Substitutions in a minibinder against a trafficking protein particle complex subunit

The target, a trafficking protein particle complex subunit from a flowering plant: MIVCIAVVGHQNNPLYLQSFTEADDALKLHHIVHCSLDVIDERVNNPKKTGSTLNETYLGLLYPTENYKVYGYLTNTKVKFILVTTHLDVRDADVRNFFRRFHSAYVDAVSNPFHVPGKKITSQTFAERVSTIVKSFGLSSAV

The starting binder, 65 residues long: GLERKIEKLRRFLGERADRIVEYFRRESRKYGINLEREFDELLWFYFQLNGEDELAEEVQRVLAQ

Folding the sequences together gives this model.
């Protein structure tokens, strides 16, 4: 189950946040996002581990916690996607598919001529597409 | 400082500001979050998670004054 999806800009500035849990978790999610940024920065700055071109790179599991798994994706423009899931039955292939679909939605949202580059994403269409992608997460494996 | 930002928030949101600040103070220790440094971004997270996108931006403007 997906808990949260975040988009963080090149300068580590948050651009989008959507949660599928209660809002009183704001400090937990803030902590998770910032820990994730530290892990991503380490992987970028240590390219010997990655083979180092860093094109639209699925980073995989960044770290587990007691209750959540955290996955990363880095676009070629150095925008970061951070996906937080529950601990249960999350397959790498499902996360890769999520990021592929999410990245497509992101590109469409920021290619809109009314979107200001580097600014927060406020598109209602984007939020609706994200909700659809989240609802479909893992369903093929469960049905 | 933090106390000045809290006072601005209280003028803007009334008693809701006090409930938010109490929540932040109580929970920030749990995650090692420095409220003095992180207050503005924590407020943005809080209002975004509540679905209050316009309020999230307005609070940022209020605190910057």
């Amino acid at each position: 189950m997906i808990v949260c999806i975040a988009v963080v800009g090149h300068q580590n500035n948050p651009l989008y946040l959507q949660s599928f849990t209660e809002a009183d978790d704001a400090l937990k999610l803030h902590h998770i996002v910032h820990c994730s940024l530290d892990v991503i920065d380490e992987r970028v700055n240590n390219p010997k581990k990655t083979g180092s071109t860093l094109n639209e790179t699925y980073l995989g599991l960044l770290y587990p916690t007691e209750n959540y798994k955290v996955y990363g994706y880095l676009t070629n423009t150095k925008v970061k996607f951070i996906l937080v899931t529950t601990h249960l039955d999350v397959r790498d292939a499902d996360v890769r598919n999520f990021f592929r679909r999410f990245h497509s939605a992101y590109v469409d949202a920021v290619s809109n001529p009314f979107h200001v580059p580097g600014k927060k994403i406020t598109s209602q269409t984007f939020a609706e597409r994200v909700s659809t992608i989240v609802k479909s997460f893992g369903l093929s494996s469960a049905v | 400082g933090l106390e000045r930002k809290i006072e601005k928030l209280r003028r803007f949101l009334g008693e809701r500001a006090d409930r938010i600040v109490e929540y932040f103070r109580r929970e920030s220790r749990k995650y090692g979050i420095n409220l003095e440094r992180e207050f503005d971004e924590l407020l943005w997270f809080y209002f975004q998670l509540n679905g209050e996108d316009e309020l999230a931006e307005e609070v940022q403007r209020v605190l910057a004054q």

The site on the target combines a helix, bearing Ala26 to His34, with a strand that includes Tyr16, Leu17 and Ser19. Nearby loops supply Pro14, Asp25 and Lys120. The binder meets this surface mainly with its second and third helices. None of these binders has been made or tested, so all structures and binding effects are predictions. Each mutant is built on the current lead, initially the starting binder, and every substitution is in the binder.

Q: Binder Glu27 lies against target Leu27, Leu42 against target Leu27 and His30, and Gln60 has no steady partner. Do aspartate in place of Glu27, valine in place of Leu42 and glutamate in place of Gln60 render the binder less effective?

A: No, it is predicted to be more effective, and becomes the current lead. Val42 keeps both contacts, Asp27 only grazes target Leu27, and Glu60, in the fourth helix, forms a salt bridge with target Lys120. That charge pair may help, though no substitution is isolated.

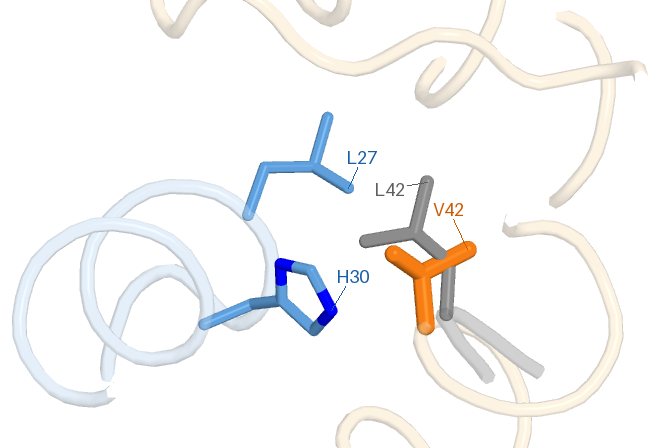
Valine in place of Leu42 beside target Leu27 and His30, with the old side chain gray, the new one orange and target residues blue. Only one of the repeated predictions is pictured each time, with dashes for its possible hydrogen bonds; the discussion ignores those that don't recur across predictions.

Q: Binder Leu49, in the third helix, touches target Leu17, Ala26 and Leu29, while Glu60 pairs with target Lys120. Are tryptophan in place of Leu49 and glutamine in place of Glu60 likely to harm binding?

A: Yes, the predicted harm is large, and no reliable binding position emerges. Tryptophan may be too bulky here, and neutral glutamine cannot form the salt bridge.

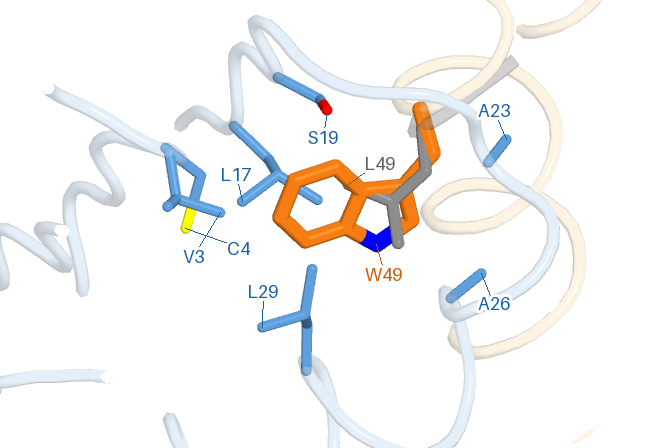
Tryptophan in place of Leu49, near target Leu17, Ser19, Ala26 and Leu29.

Q: Binder Tyr23 hydrogen-bonds to the target backbone at Ala26 and Leu27, Tyr31 covers target Leu27, Lys28 and His31, and Glu41 hydrogen-bonds to target His30 and His34. What follows from asparagine in place of Tyr23, aspartate in place of Tyr31 and valine in place of Glu41?

A: Predicted binding becomes much weaker, and the binder's placement is uncertain. Losing both aromatic rings and the histidines' partner probably removes too much at once.

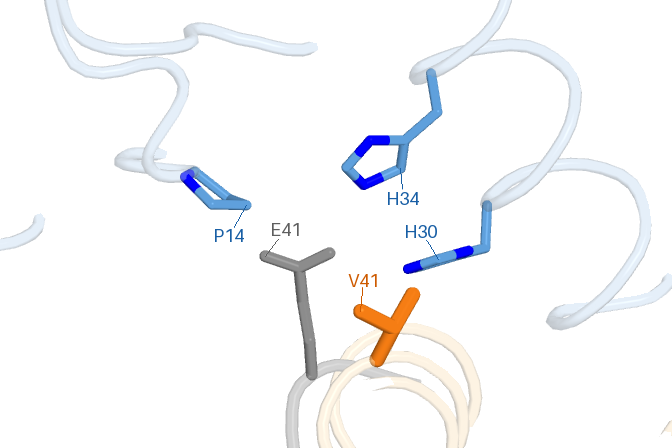
Valine in place of Glu41, overlaid on the earlier pose, with target Pro14, His30 and His34.

Q: Binder Glu41 engages those histidines, Phe45 nestles among target Pro14, Leu17, Leu29, His30 and Val33, and Asn50 makes no lasting contact. Should I worry about alanine in place of Glu41, leucine in place of Phe45 and leucine in place of Asn50?

A: Yes, binding is predicted to worsen sharply, with no convincing fit. Alanine cannot make glutamate's hydrogen bonds, and leucine may underfill the ring's hydrophobic seat.

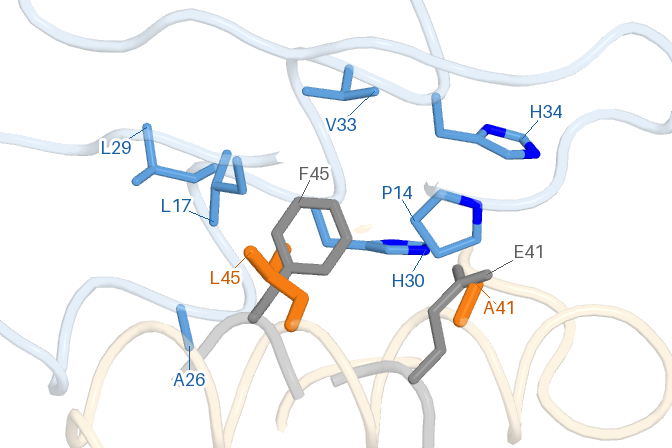
Leucine in place of Phe45 and alanine in place of Glu41, near target Pro14, Leu17, His30 and His34.

Q: Binder Tyr31 spans target Leu27, Lys28 and His31, and Val42 meets target Leu27 and His30. I need something at least as good as the current lead. Does valine in place of Tyr31, with serine in place of Val42, clear that bar?

A: No, it is predicted to fall far short. Val31 keeps target Leu27 and a backbone hydrogen bond to target His31 but covers less surface, and Ser42 trades its packing for a hydrogen bond to target His30. The new bond probably cannot repay the lost nonpolar contact.

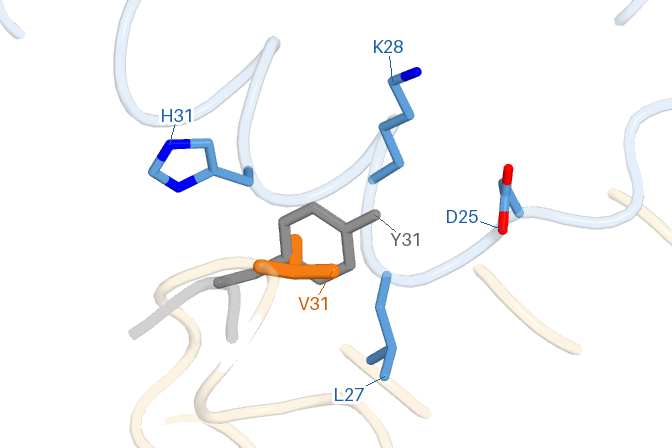
Valine in place of Tyr31, with target Asp25, Leu27, Lys28 and His31.

Q: Binder Glu38 just brushes target His30, as Glu57 does target Thr122. Does a mutant with leucine in place of Glu38 and aspartate in place of Glu57 bind less or more avidly than the current lead?

A: Much less avidly, by prediction, and without a settled position. Such faint original contacts do not explain the loss.

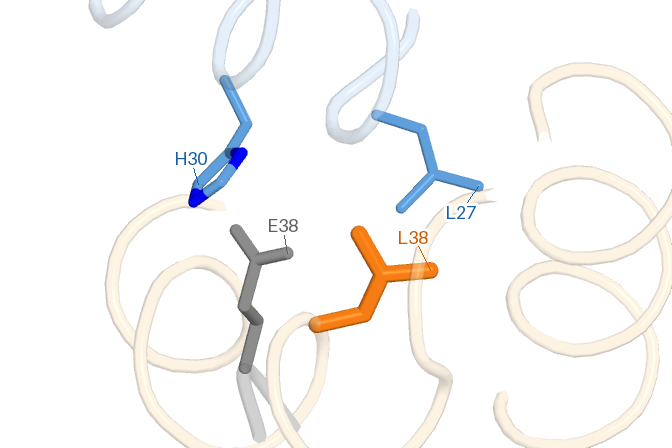
Leucine in place of Glu38, overlaid on the earlier pose, with target Leu27 and His30.

Q: Binder Phe45, Gln48 and Leu49 all touch target Leu17, and the first and last also reach the target helix. Do leucine in place of Phe45, asparagine in place of Gln48 and proline in place of Leu49 make the binder less effective?

A: Yes, far less effective in the prediction, which yields no dependable complex. Besides the loss of the ring, proline may distort the third helix, since it lacks a backbone amide hydrogen.

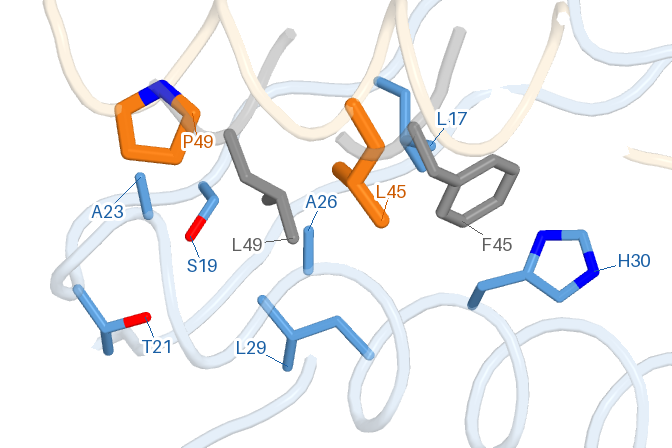
Leucine in place of Phe45 and proline in place of Leu49, near target Leu17, Ala26, Leu29 and His30.

Q: Binder Ser28 skims target Leu27, Val42 rests on target Leu27 and His30, and Leu49 on target Leu17, Ala26 and Leu29. Are tyrosine in place of Ser28, leucine in place of Val42 and tyrosine in place of Leu49 likely to be harmful?

A: Yes, they are predicted to be very harmful. Positions 28 and 42 keep their contacts, but Tyr49 leaves target Leu17 and reaches the backbone of target Glu22. Binder Phe45 loses target Leu29 and Tyr46 loses target Ala26, suggesting that the larger residue at 49 unseats its neighbours.

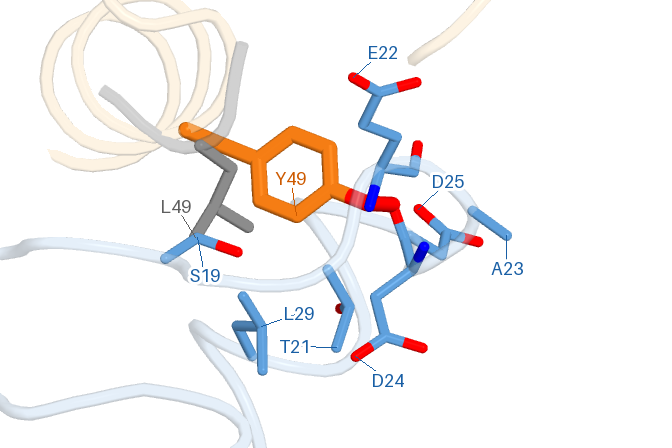
Tyrosine in place of Leu49, near target Ser19, Glu22 and Leu29.

Q: Binder Glu38 hardly reaches target His30, whereas Phe45 sits between the target's strand and helix. What consequence do aspartate in place of Glu38 and leucine in place of Phe45 have?

A: Computed binding becomes much weaker, with no trustworthy arrangement. Leucine at 45 again accompanies a large loss, which suggests that this hollow needs the broad aromatic ring.

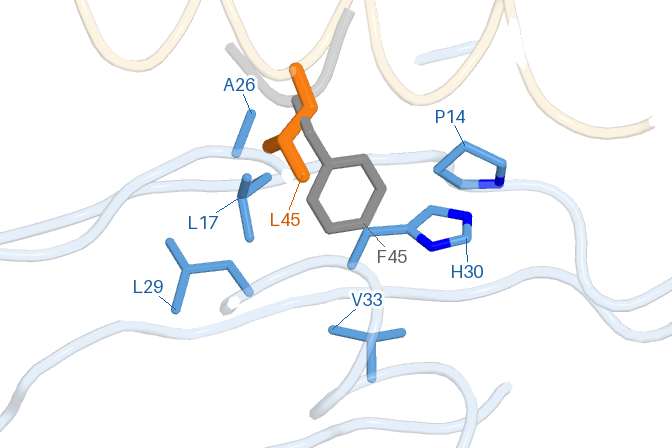
Leucine in place of Phe45, among target Pro14, Leu17, Leu29, His30 and Val33.

Q: Binder Asp27 grazes target Leu27, and Gln48 leans on target Leu17. I'm worried that glutamate in place of Asp27 and methionine in place of Gln48 might spoil binding. Should I be?

A: Yes, binding is predicted to worsen. Met48 keeps target Leu17, while Glu27 presses on target Leu27 with its charge near target Asp25, and binder Tyr31 loses its backbone hydrogen bond. Repulsion between the acids may contribute.

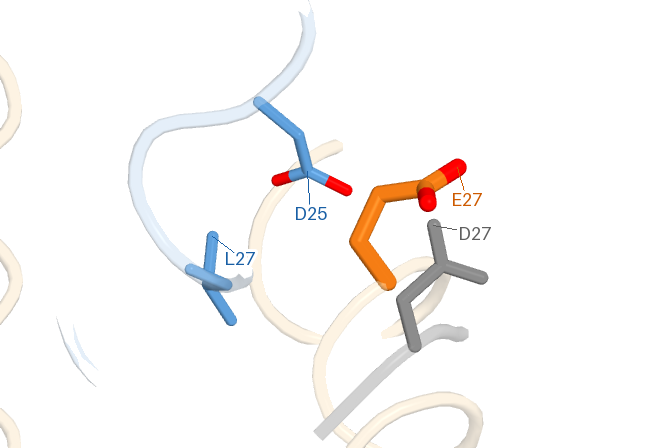
Glutamate in place of Asp27, with target Asp25 and Leu27.

Q: Binder Ile33, in a loop, touches target Leu27, and Glu41 hydrogen-bonds to target His30 and His34. May I ask whether methionine in place of Ile33 and lysine in place of Glu41 give less or more avid binding?

A: Far less avid binding is expected, and the placement is unresolved. Lysine reverses the charge and cannot accept hydrogen bonds from the histidines, a plausible cause.

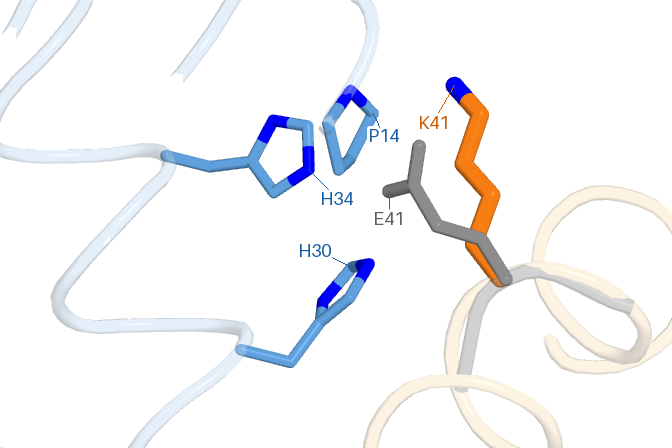
Lysine in place of Glu41, overlaid on the earlier pose, with target Pro14, His30 and His34.

Q: Binder Tyr31 covers target Leu27, Lys28 and His31, Glu41 holds target His30 and His34, and Leu49 meets target Leu17, Ala26 and Leu29. With glutamate in place of Tyr31, phenylalanine in place of Glu41 and glutamine in place of Leu49, does the mutant at least match the current lead?

A: No, its predicted binding falls far short, with no clear docking position. Putting polar groups at packing positions and a nonpolar ring at a hydrogen-bonding one probably mismatches the surface.

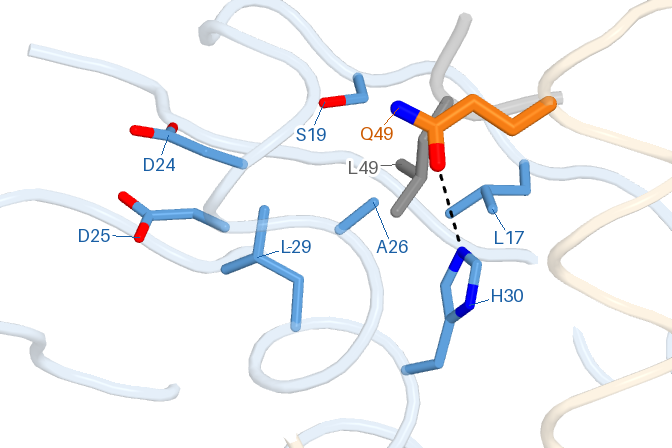
Glutamine in place of Leu49, near target Leu17, Ser19, Ala26 and Leu29.

Q: Binder Gln48 touches target Leu17, and Leu49 touches target Leu17, Ala26 and Leu29. Do methionine in place of Gln48 and alanine in place of Leu49 render the binder less effective?

A: No, it is predicted to be more effective, and both substitutions enter the current lead. Met48 lies across target Tyr16 and Leu17, Ala49 makes only light contact, and binder Ile33 gains target His30. A small residue at 49 may let methionine settle along the strand. Methionine also appears in the weaker mutant with Glu27, so it does not guarantee a gain.

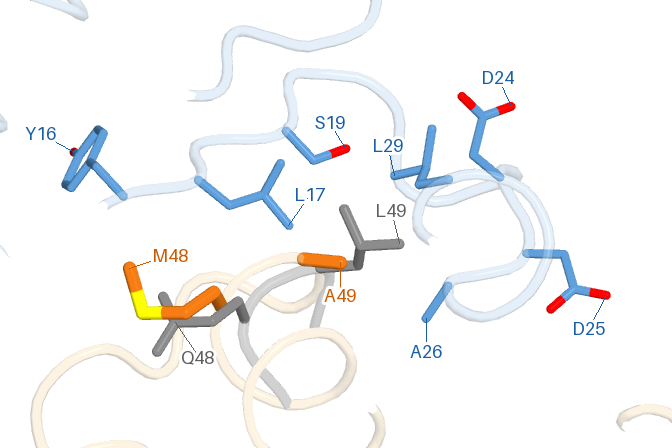
Alanine in place of Leu49 and methionine in place of Gln48, near target Tyr16, Leu17, Ala26 and Leu29.

Q: Binder Glu41 bonds to target His30 and His34, while Glu38 skims target His30 and Asp53 skims target Tyr16. Are glutamine in place of Glu38, tyrosine in place of Glu41 and asparagine in place of Asp53 likely to hurt binding?

A: Yes, severely, according to the prediction. Gln38 and Asn53 stay peripheral. Tyr41 still contacts target Pro14 and His30 but makes neither hydrogen bond, suggesting that packing alone is not enough there.

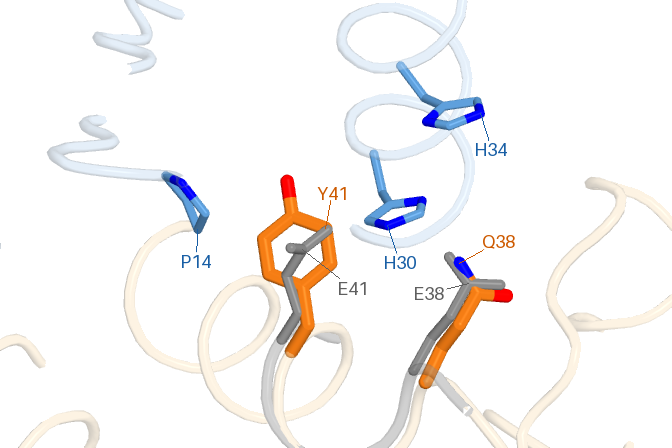
Tyrosine in place of Glu41 and glutamine in place of Glu38, with target Pro14, His30 and His34.

Q: Binder Ile33 contacts target Leu27 and His30, which binder Ser28 and Glu38 respectively only brush. What is the effect of alanine in place of Ser28, valine in place of Ile33 and aspartate in place of Glu38?

A: Predicted binding becomes stronger, and this mutant is now the current lead. The new residues touch the target faintly at most, so their contacts do not explain the gain. Target Asp25 loses its hydrogen bond with binder Tyr23 but is also no longer close to binder Asp27, which may ease repulsion. That Asp38 is tolerated here further implicates leucine at 45 in their earlier pairing.

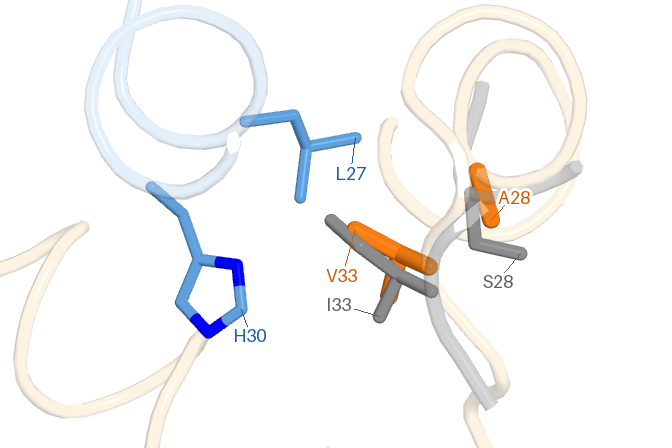
Valine in place of Ile33 and alanine in place of Ser28, with target Leu27 and His30.

Q: Binder Tyr31 lies over target Leu27, Lys28 and His31, and Met48 over target Tyr16 and Leu17. Should aspartate in place of Tyr31 and phenylalanine in place of Met48 worry me?

A: Yes, binding is expected to worsen greatly, and no credible fit appears. Aspartate probably cannot replace the ring's broad contact, and rigid phenylalanine may suit the strand less than flexible methionine does.

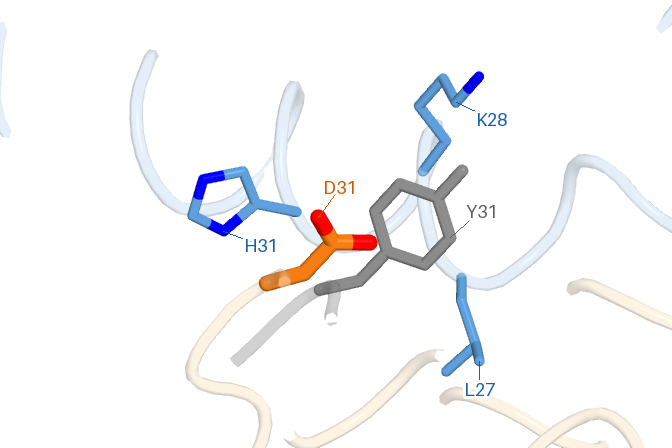
Aspartate in place of Tyr31, with target Leu27, Lys28 and His31.

Q: Binder Asp27 lightly touches target Leu27, as Ala49 does target Leu17, Ser19 and Leu29. With glutamate in place of Asp27 and threonine in place of Ala49, does the mutant bind less or more avidly than the current lead?

A: Much less avidly, as modelled. Glu27 rests on target Leu27 and Thr49 on target Ser19, Ala23 and Ala26, but binder Tyr23 loses its packing and its hydrogen bonds to the target backbone. The larger residues may shift the binder, gaining contacts at the expense of better ones.

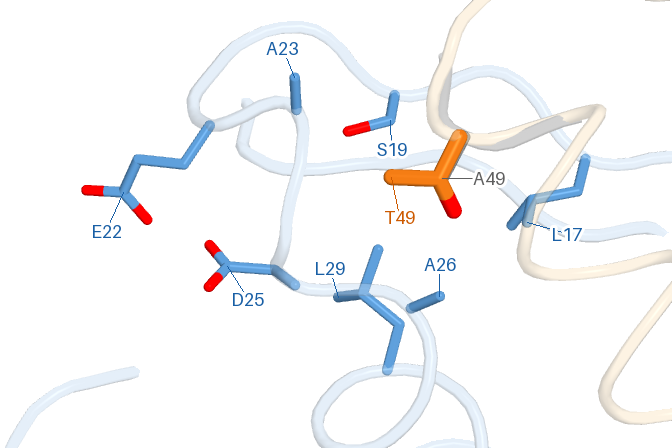
Threonine in place of Ala49, near target Leu17, Ser19, Ala23 and Ala26.

The best design overall carries Asp27, Ala28, Val33, Asp38, Val42, Met48, Ala49 and Glu60. It has a confidently modelled interface and is predicted to bind far better than the starting binder.

Its sequence: GLERKIEKLRRFLGERADRIVEYFRRDARKYGVNLERDFDEVLWFYFMANGEDELAEEVERVLAQ

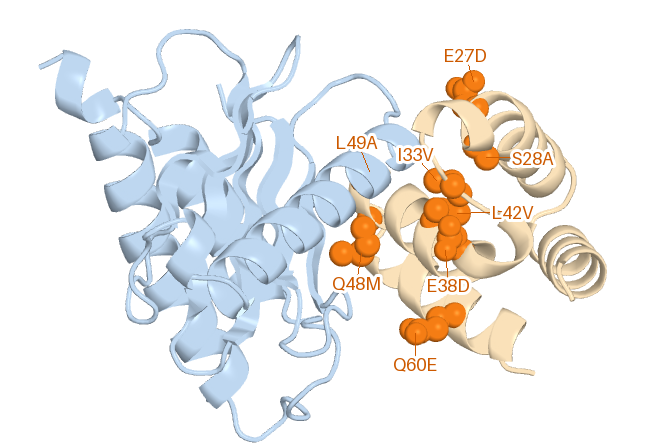
The whole final complex, with the target pale blue, the binder pale orange and side chains that differ from the start as orange spheres.

The predictions favor a binder whose third helix presents phenylalanine at 45 to the hollow between the target's strand and helix, and glutamate at 41 to target His30 and His34. Binder Trp44 and Met48 add nonpolar cover over target Tyr16 and Leu17. Binder Tyr23, Phe24, Tyr31 and Val42 surround target Leu27, with Tyr23 also hydrogen-bonding to the target backbone. At the edges, the favored combination has alanine at 49, the shorter acid at 27 and glutamate at 60 opposite target Lys120.

The predictions disfavor replacing Glu41 or Tyr31, shrinking Phe45 to leucine, lengthening the acid at 27 near target Asp25, and putting aromatic residues, polar residues or proline at 49. Because every mutant combines substitutions, these preferences are inferences, firmest where different mutants agree.